Interviewer: How does an antibody grip a site where exposed backbone, which needs hydrogen-bond partners, lies among hydrophobic and acidic side chains? That is the problem posed by this NlpC/P60 domain-containing protein from Maritalea.

The target is: MTTSESVIACAKSWLGTPYLHQAAAKDIGCDCLGLILGVGRELGVALPRTVPAYSANWRDPHSGGELERMADRYLIRQAPGKAHPGDILLFRMRRDLPAKHCAILIAPTQMIHAQEGVGTIQLTFDTPWQRRLVARYNFPN

The starting antibody Fv is: VH: QVQLVETGGGLVQPGGSLRLSCEASEILISDYAMTWVRQAPGKGLEWVSLILRFGIIVLSDSLKGRFTVSRDNSKNTMNLEMNSLRAGDTAVYYCARSPVSQLGALDVWGQGTTVTVSS VL: AIQLTQSPSSLSASVGDRVTITCQATHDTMGNLNWYQQKPGKAPKLLIYDSSQLHTGVPSRFSGSGFGTTFTFTISSLQPEDIATYFCHQLYDYRGIFGPGTKVEIK

Designer: Every structure and change in binding discussed here is predicted, not measured. Numbering is sequential along each chain. Each variant is built on and compared with the reference, the best design so far.

Interviewer: Up, down or flat: how does heavy Q102N affect binding?

Designer: Flat, by prediction. In CDR-H3, glutamine hydrogen-bonds to the backbone of target Q122, while the shorter asparagine only grazes target I121. That bond appears dispensable, but with nothing gained, the starting design remains the reference.

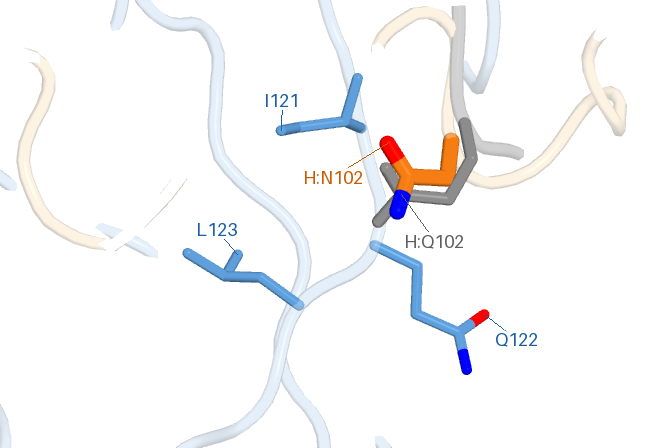
Heavy Q102N beside target I121, Q122 and L123, with the old side chain gray, the new one orange and target residues blue. Dashes in these pictures mark polar contacts in a single prediction; the description keeps to bonds found in a majority of the models.

Interviewer: Can heavy L103W be regarded as beneficial?

Designer: No, it is predicted to be highly detrimental. This CDR-H3 leucine rests against target V118, and with tryptophan the antibody has no reliable placement. The large ring may not fit, and leucine stays.

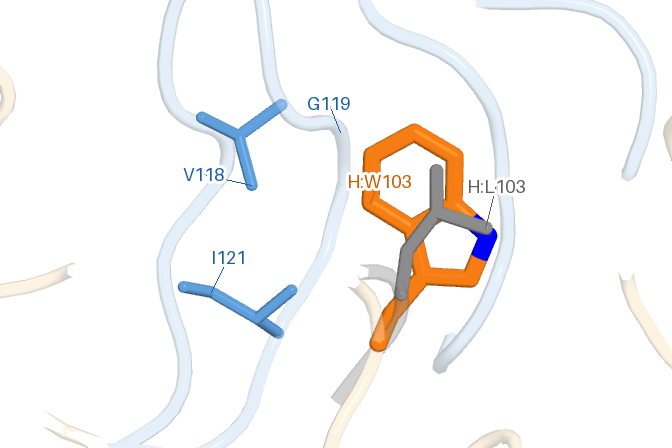
Heavy L103W laid onto the earlier design's pose, with target V118, G119 and I121.

Interviewer: How would you characterise the outcome of heavy R53N?

Designer: Greatly impaired binding, as modelled. The CDR-H2 arginine forms a salt bridge with target D27, and the variant's pose is uncertain. A short, neutral asparagine cannot supply that charge pairing, which may explain the loss. Arginine is kept.

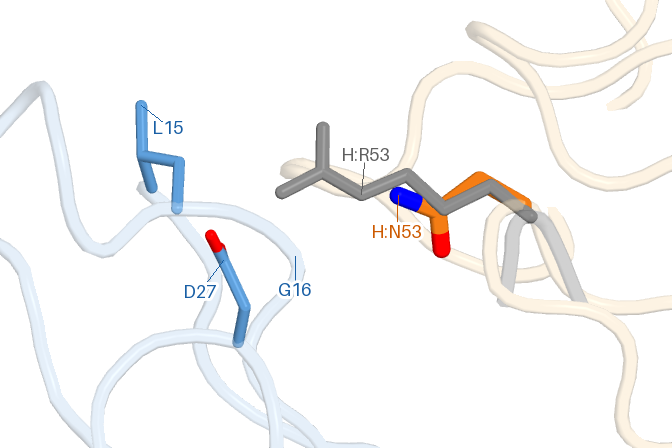
Heavy R53N laid onto the earlier design's pose, with target L15, G16 and D27.

Interviewer: Would light D93S make binding worse or better?

Designer: Neither, in the prediction. This CDR-L3 aspartate shares a backbone-to-backbone hydrogen bond with target G117, which serine only brushes. The acidic side chain seems to contribute little, and the reference stands.

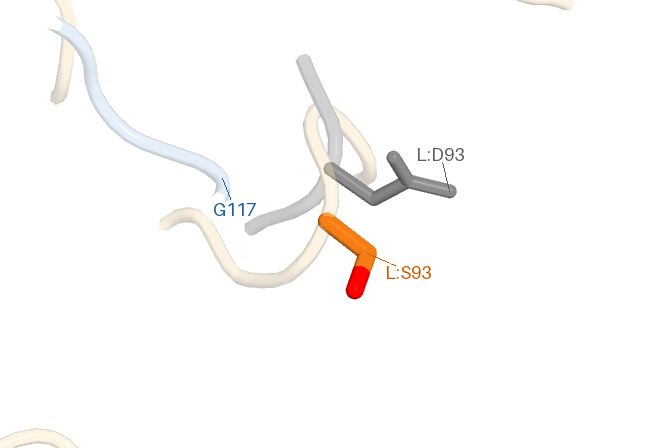
Light D93S beside target G117.

Interviewer: What happens to affinity with light Q53L?

Designer: Predicted affinity falls sharply. The CDR-L2 glutamine lies against target T124 and hydrogen-bonds to it, whereas leucine leaves no dependable pose. A branched, nonpolar side chain may suit this polar spot poorly, so glutamine remains.

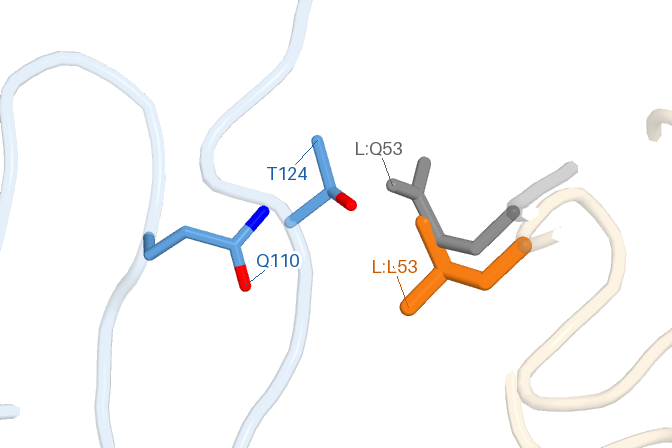
Light Q53L with target Q110 and T124.

Interviewer: Does light T29P send binding up, down or leave it flat?

Designer: Up, by a large predicted margin, and this variant becomes the reference. Both residues hydrogen-bond through their backbone to target Q115, so the local contact does not explain the gain. Proline may hold CDR-L1 in a suitable shape. Elsewhere, heavy F54 gains packing against target G16, and light Q53 loses its hydrogen bond to target T124. That bond alone therefore probably does not explain the light Q53L result.

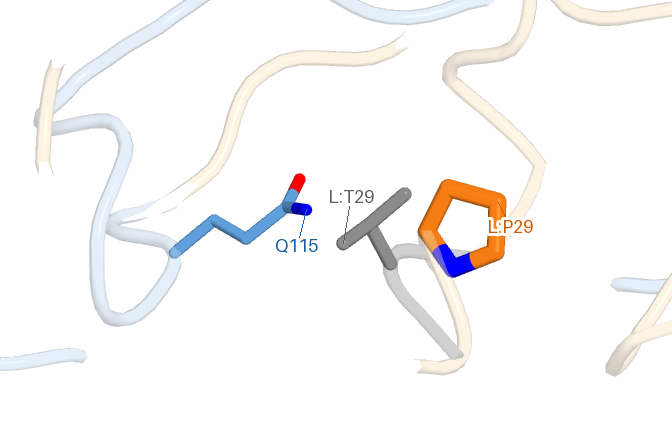
Light T29P beside target Q115.

Interviewer: Is light D93G beneficial for engaging the target?

Designer: No, it is predicted to be inconsequential, and is not carried forward. Glycine keeps the backbone hydrogen bond with target G117, though light L91 loses its packing against target V118. As with serine, the side chain here seems to matter little.

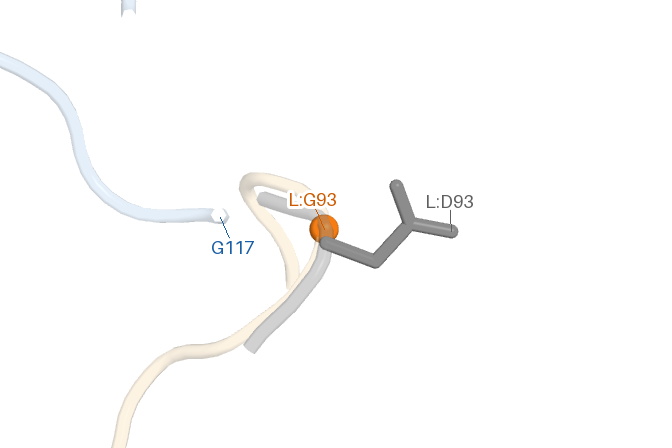
Light D93G beside target G117.

Interviewer: Characterise the binding outcome of light H55E.

Designer: Unchanged binding, as computed. Neither histidine nor glutamate keeps a lasting contact with the target from this CDR-L2 position, so the new charge probably has little to act on. Histidine stays.

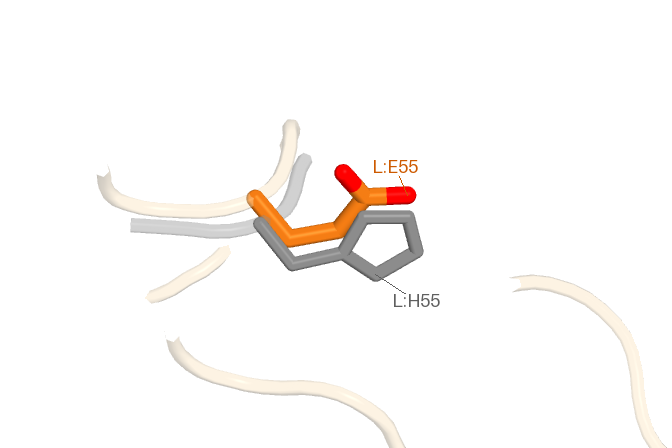
Light H55E, with no target residue close enough to be drawn.

Interviewer: Hypothetically, would light Y94D make this binder worse or better?

Designer: Far worse, by prediction. The CDR-L3 tyrosine hydrogen-bonds to the backbone of target Y19, pairs backbone to backbone with target G117, and leans on target V118. Aspartate yields no trustworthy pose, plausibly because it lacks the reach and puts a charge by a nonpolar surface. Tyrosine is retained.

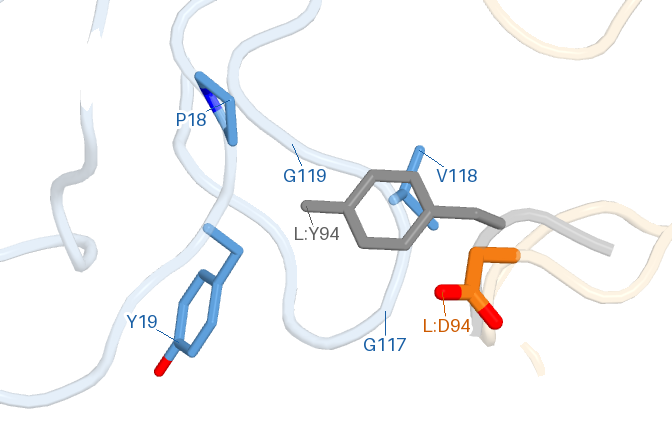
Light Y94D laid onto the earlier design's pose, with target P18, Y19, G117, V118 and G119.

Interviewer: What happens to affinity when light L91W is introduced?

Designer: Predicted affinity rises, and the substitution joins light T29P in the reference. The contacts do not explain why: leucine in this CDR-L3 position packs against target V118, while tryptophan only skims it. The larger ring might support the neighbouring loops, but that is conjecture.

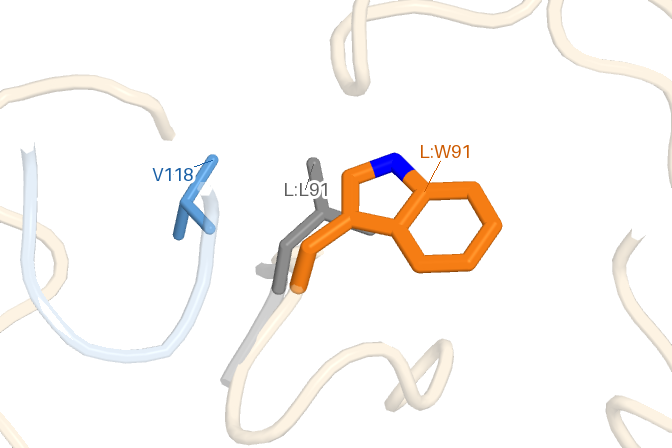
Light L91W beside target V118.

Interviewer: Up, down or flat for heavy L103P?

Designer: Down, steeply, in the prediction, so leucine is kept. Its packing against target V118 gives way to glancing contacts with target V118 and I121. Proline reaches less far and may distort CDR-H3. Together with the tryptophan variant, this suggests a position that needs a close match in size and shape.

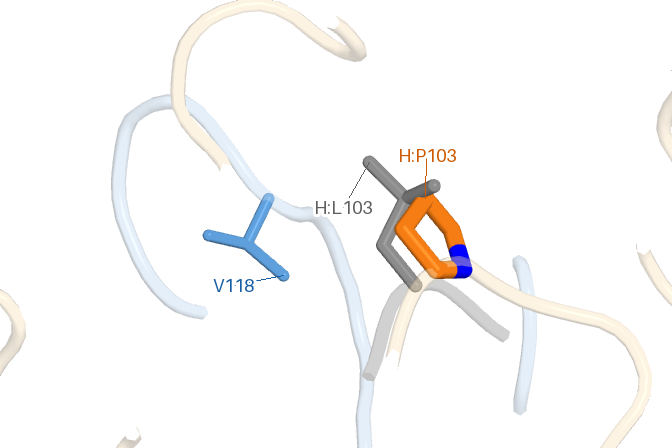
Heavy L103P beside target V118.

Interviewer: Can light D50V be regarded as beneficial?

Designer: No, it is modelled as strongly detrimental, and is dropped. In the reference, this CDR-L2 aspartate sits against target L123 and T124 and hydrogen-bonds to both the backbone and side chain of T124. Valine's side chain cannot make those bonds and scarcely meets either residue. Light N32 also loses its packing on target L123, and light S52 its hydrogen bond to target D126, so aspartate may organise a wider patch.

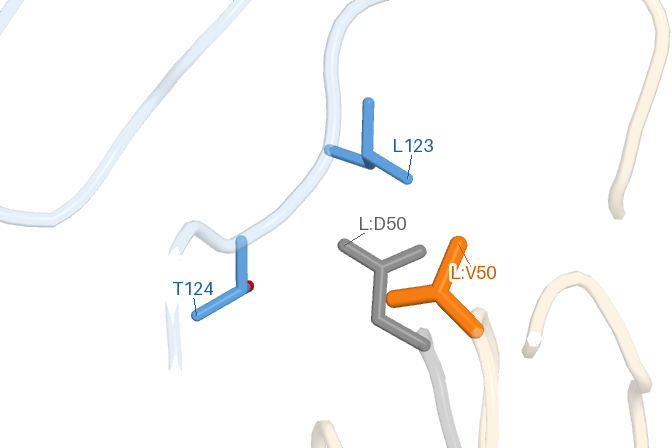
Light D50V with target L123 and T124.

Interviewer: How would you describe the outcome of light D50F?

Designer: Impaired binding is predicted, though less severely than with valine. Phenylalanine lies along target I121, Q122 and L123, but the hydrogen bonds to target T124 disappear, as do the same light N32 and S52 contacts. The broader packing may repay part of that cost. Aspartate stays.

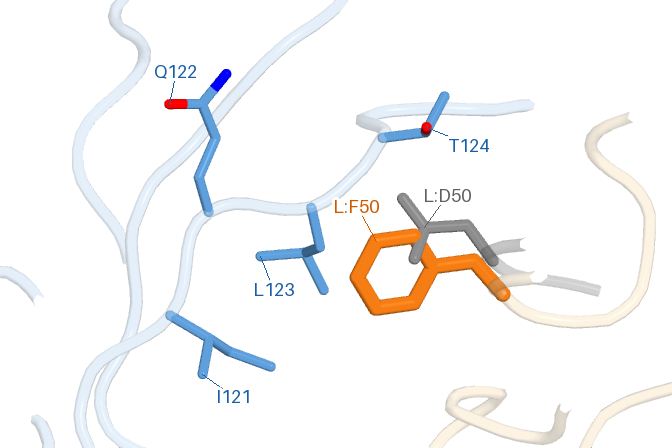
Light D50F with target I121, Q122, L123 and T124.

Interviewer: Would light Y94R make binding worse or better?

Designer: Much worse, as computed, and the reference is unchanged. Arginine preserves the backbone bond with target G117, but loses the bond to target Y19 and the packing against target G117 and V118. Backbone pairing alone seems insufficient, which points to the tyrosine ring and hydroxyl.

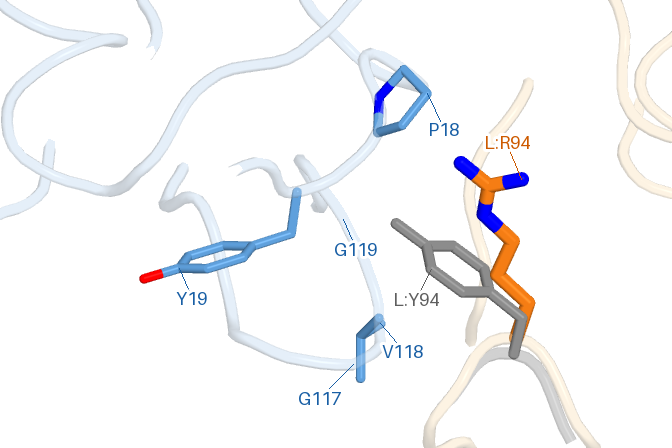
Light Y94R with target P18, Y19, G117, V118 and G119.

Interviewer: What does light Y94I do to affinity?

Designer: Expected affinity falls a long way. Isoleucine keeps none of tyrosine's contacts and forms no stable ones of its own. The pose shifts, and light F67 in the framework loses its packing against target M93. Hydrophobicity alone apparently cannot replace tyrosine, which remains.

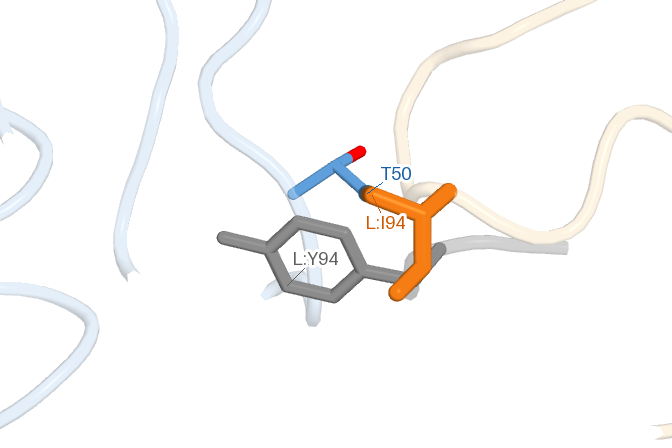
Light Y94I with target T50, the old binder laid onto the new pose.

Interviewer: Is binding up, down or flat with light D50P?

Designer: Down, by a wide predicted margin, so aspartate is retained. Proline still rests on target L123 but gives up the packing and hydrogen bonds with target T124, and light N32 again loses its packing on target L123. Valine and phenylalanine lose the same hydrogen bonds, making that a likely common cause.

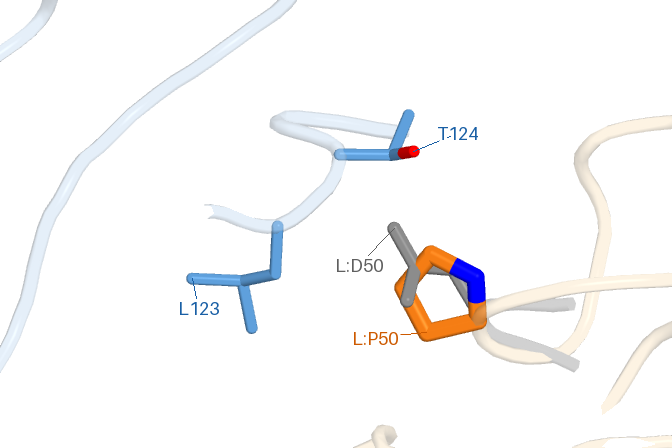
Light D50P with target L123 and T124.

Interviewer: Which design comes out best overall?

Designer: The one carrying light T29P+L91W, with the heavy chain unchanged. It is predicted to bind far better than the start, and its interface is modelled with confidence.

Its sequence is: VH: QVQLVETGGGLVQPGGSLRLSCEASEILISDYAMTWVRQAPGKGLEWVSLILRFGIIVLSDSLKGRFTVSRDNSKNTMNLEMNSLRAGDTAVYYCARSPVSQLGALDVWGQGTTVTVSS VL: AIQLTQSPSSLSASVGDRVTITCQATHDPMGNLNWYQQKPGKAPKLLIYDSSQLHTGVPSRFSGSGFGTTFTFTISSLQPEDIATYFCHQWYDYRGIFGPGTKVEIK

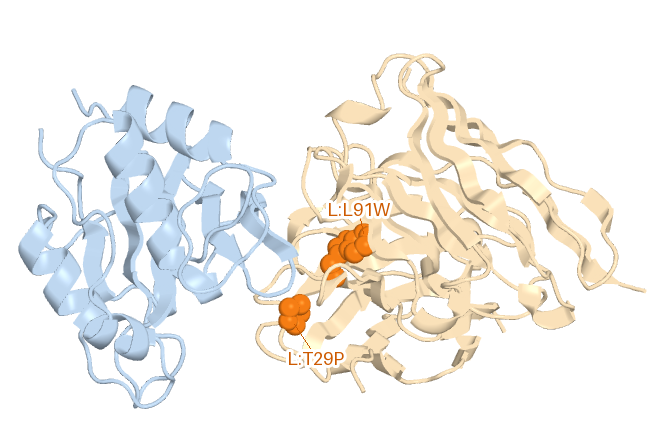
The whole final complex, with the target pale blue, the binder pale orange and the side chains of light T29P+L91W as orange spheres.

Interviewer: What does this target want from a binder?

Designer: The predictions favor side chains that combine packing with hydrogen bonds to the target's backbone. Light Y94 reaches target Y19 while covering target G117 and V118, and light D50 bonds to target T124 while touching target L123. Heavy L103 adds a medium-sized hydrophobic contact with target V118. They also favor glutamine over leucine at light 53 and arginine over asparagine at heavy 53, although the salt bridge with target D27 is not among the final contacts. Light M30 and F67 pack around target W129, but no variant tests them.

The predicted gains come from proline at light 29 and tryptophan at light 91, possibly through loop shape, since neither adds a direct contact. Heavy 102, light 93 and light 55 tolerate the substitutions tried. What to avoid, on these predictions, is a nonpolar replacement for light D50 or Q53, a charged or aliphatic one for light Y94, and either a bulky ring or proline in place of heavy L103.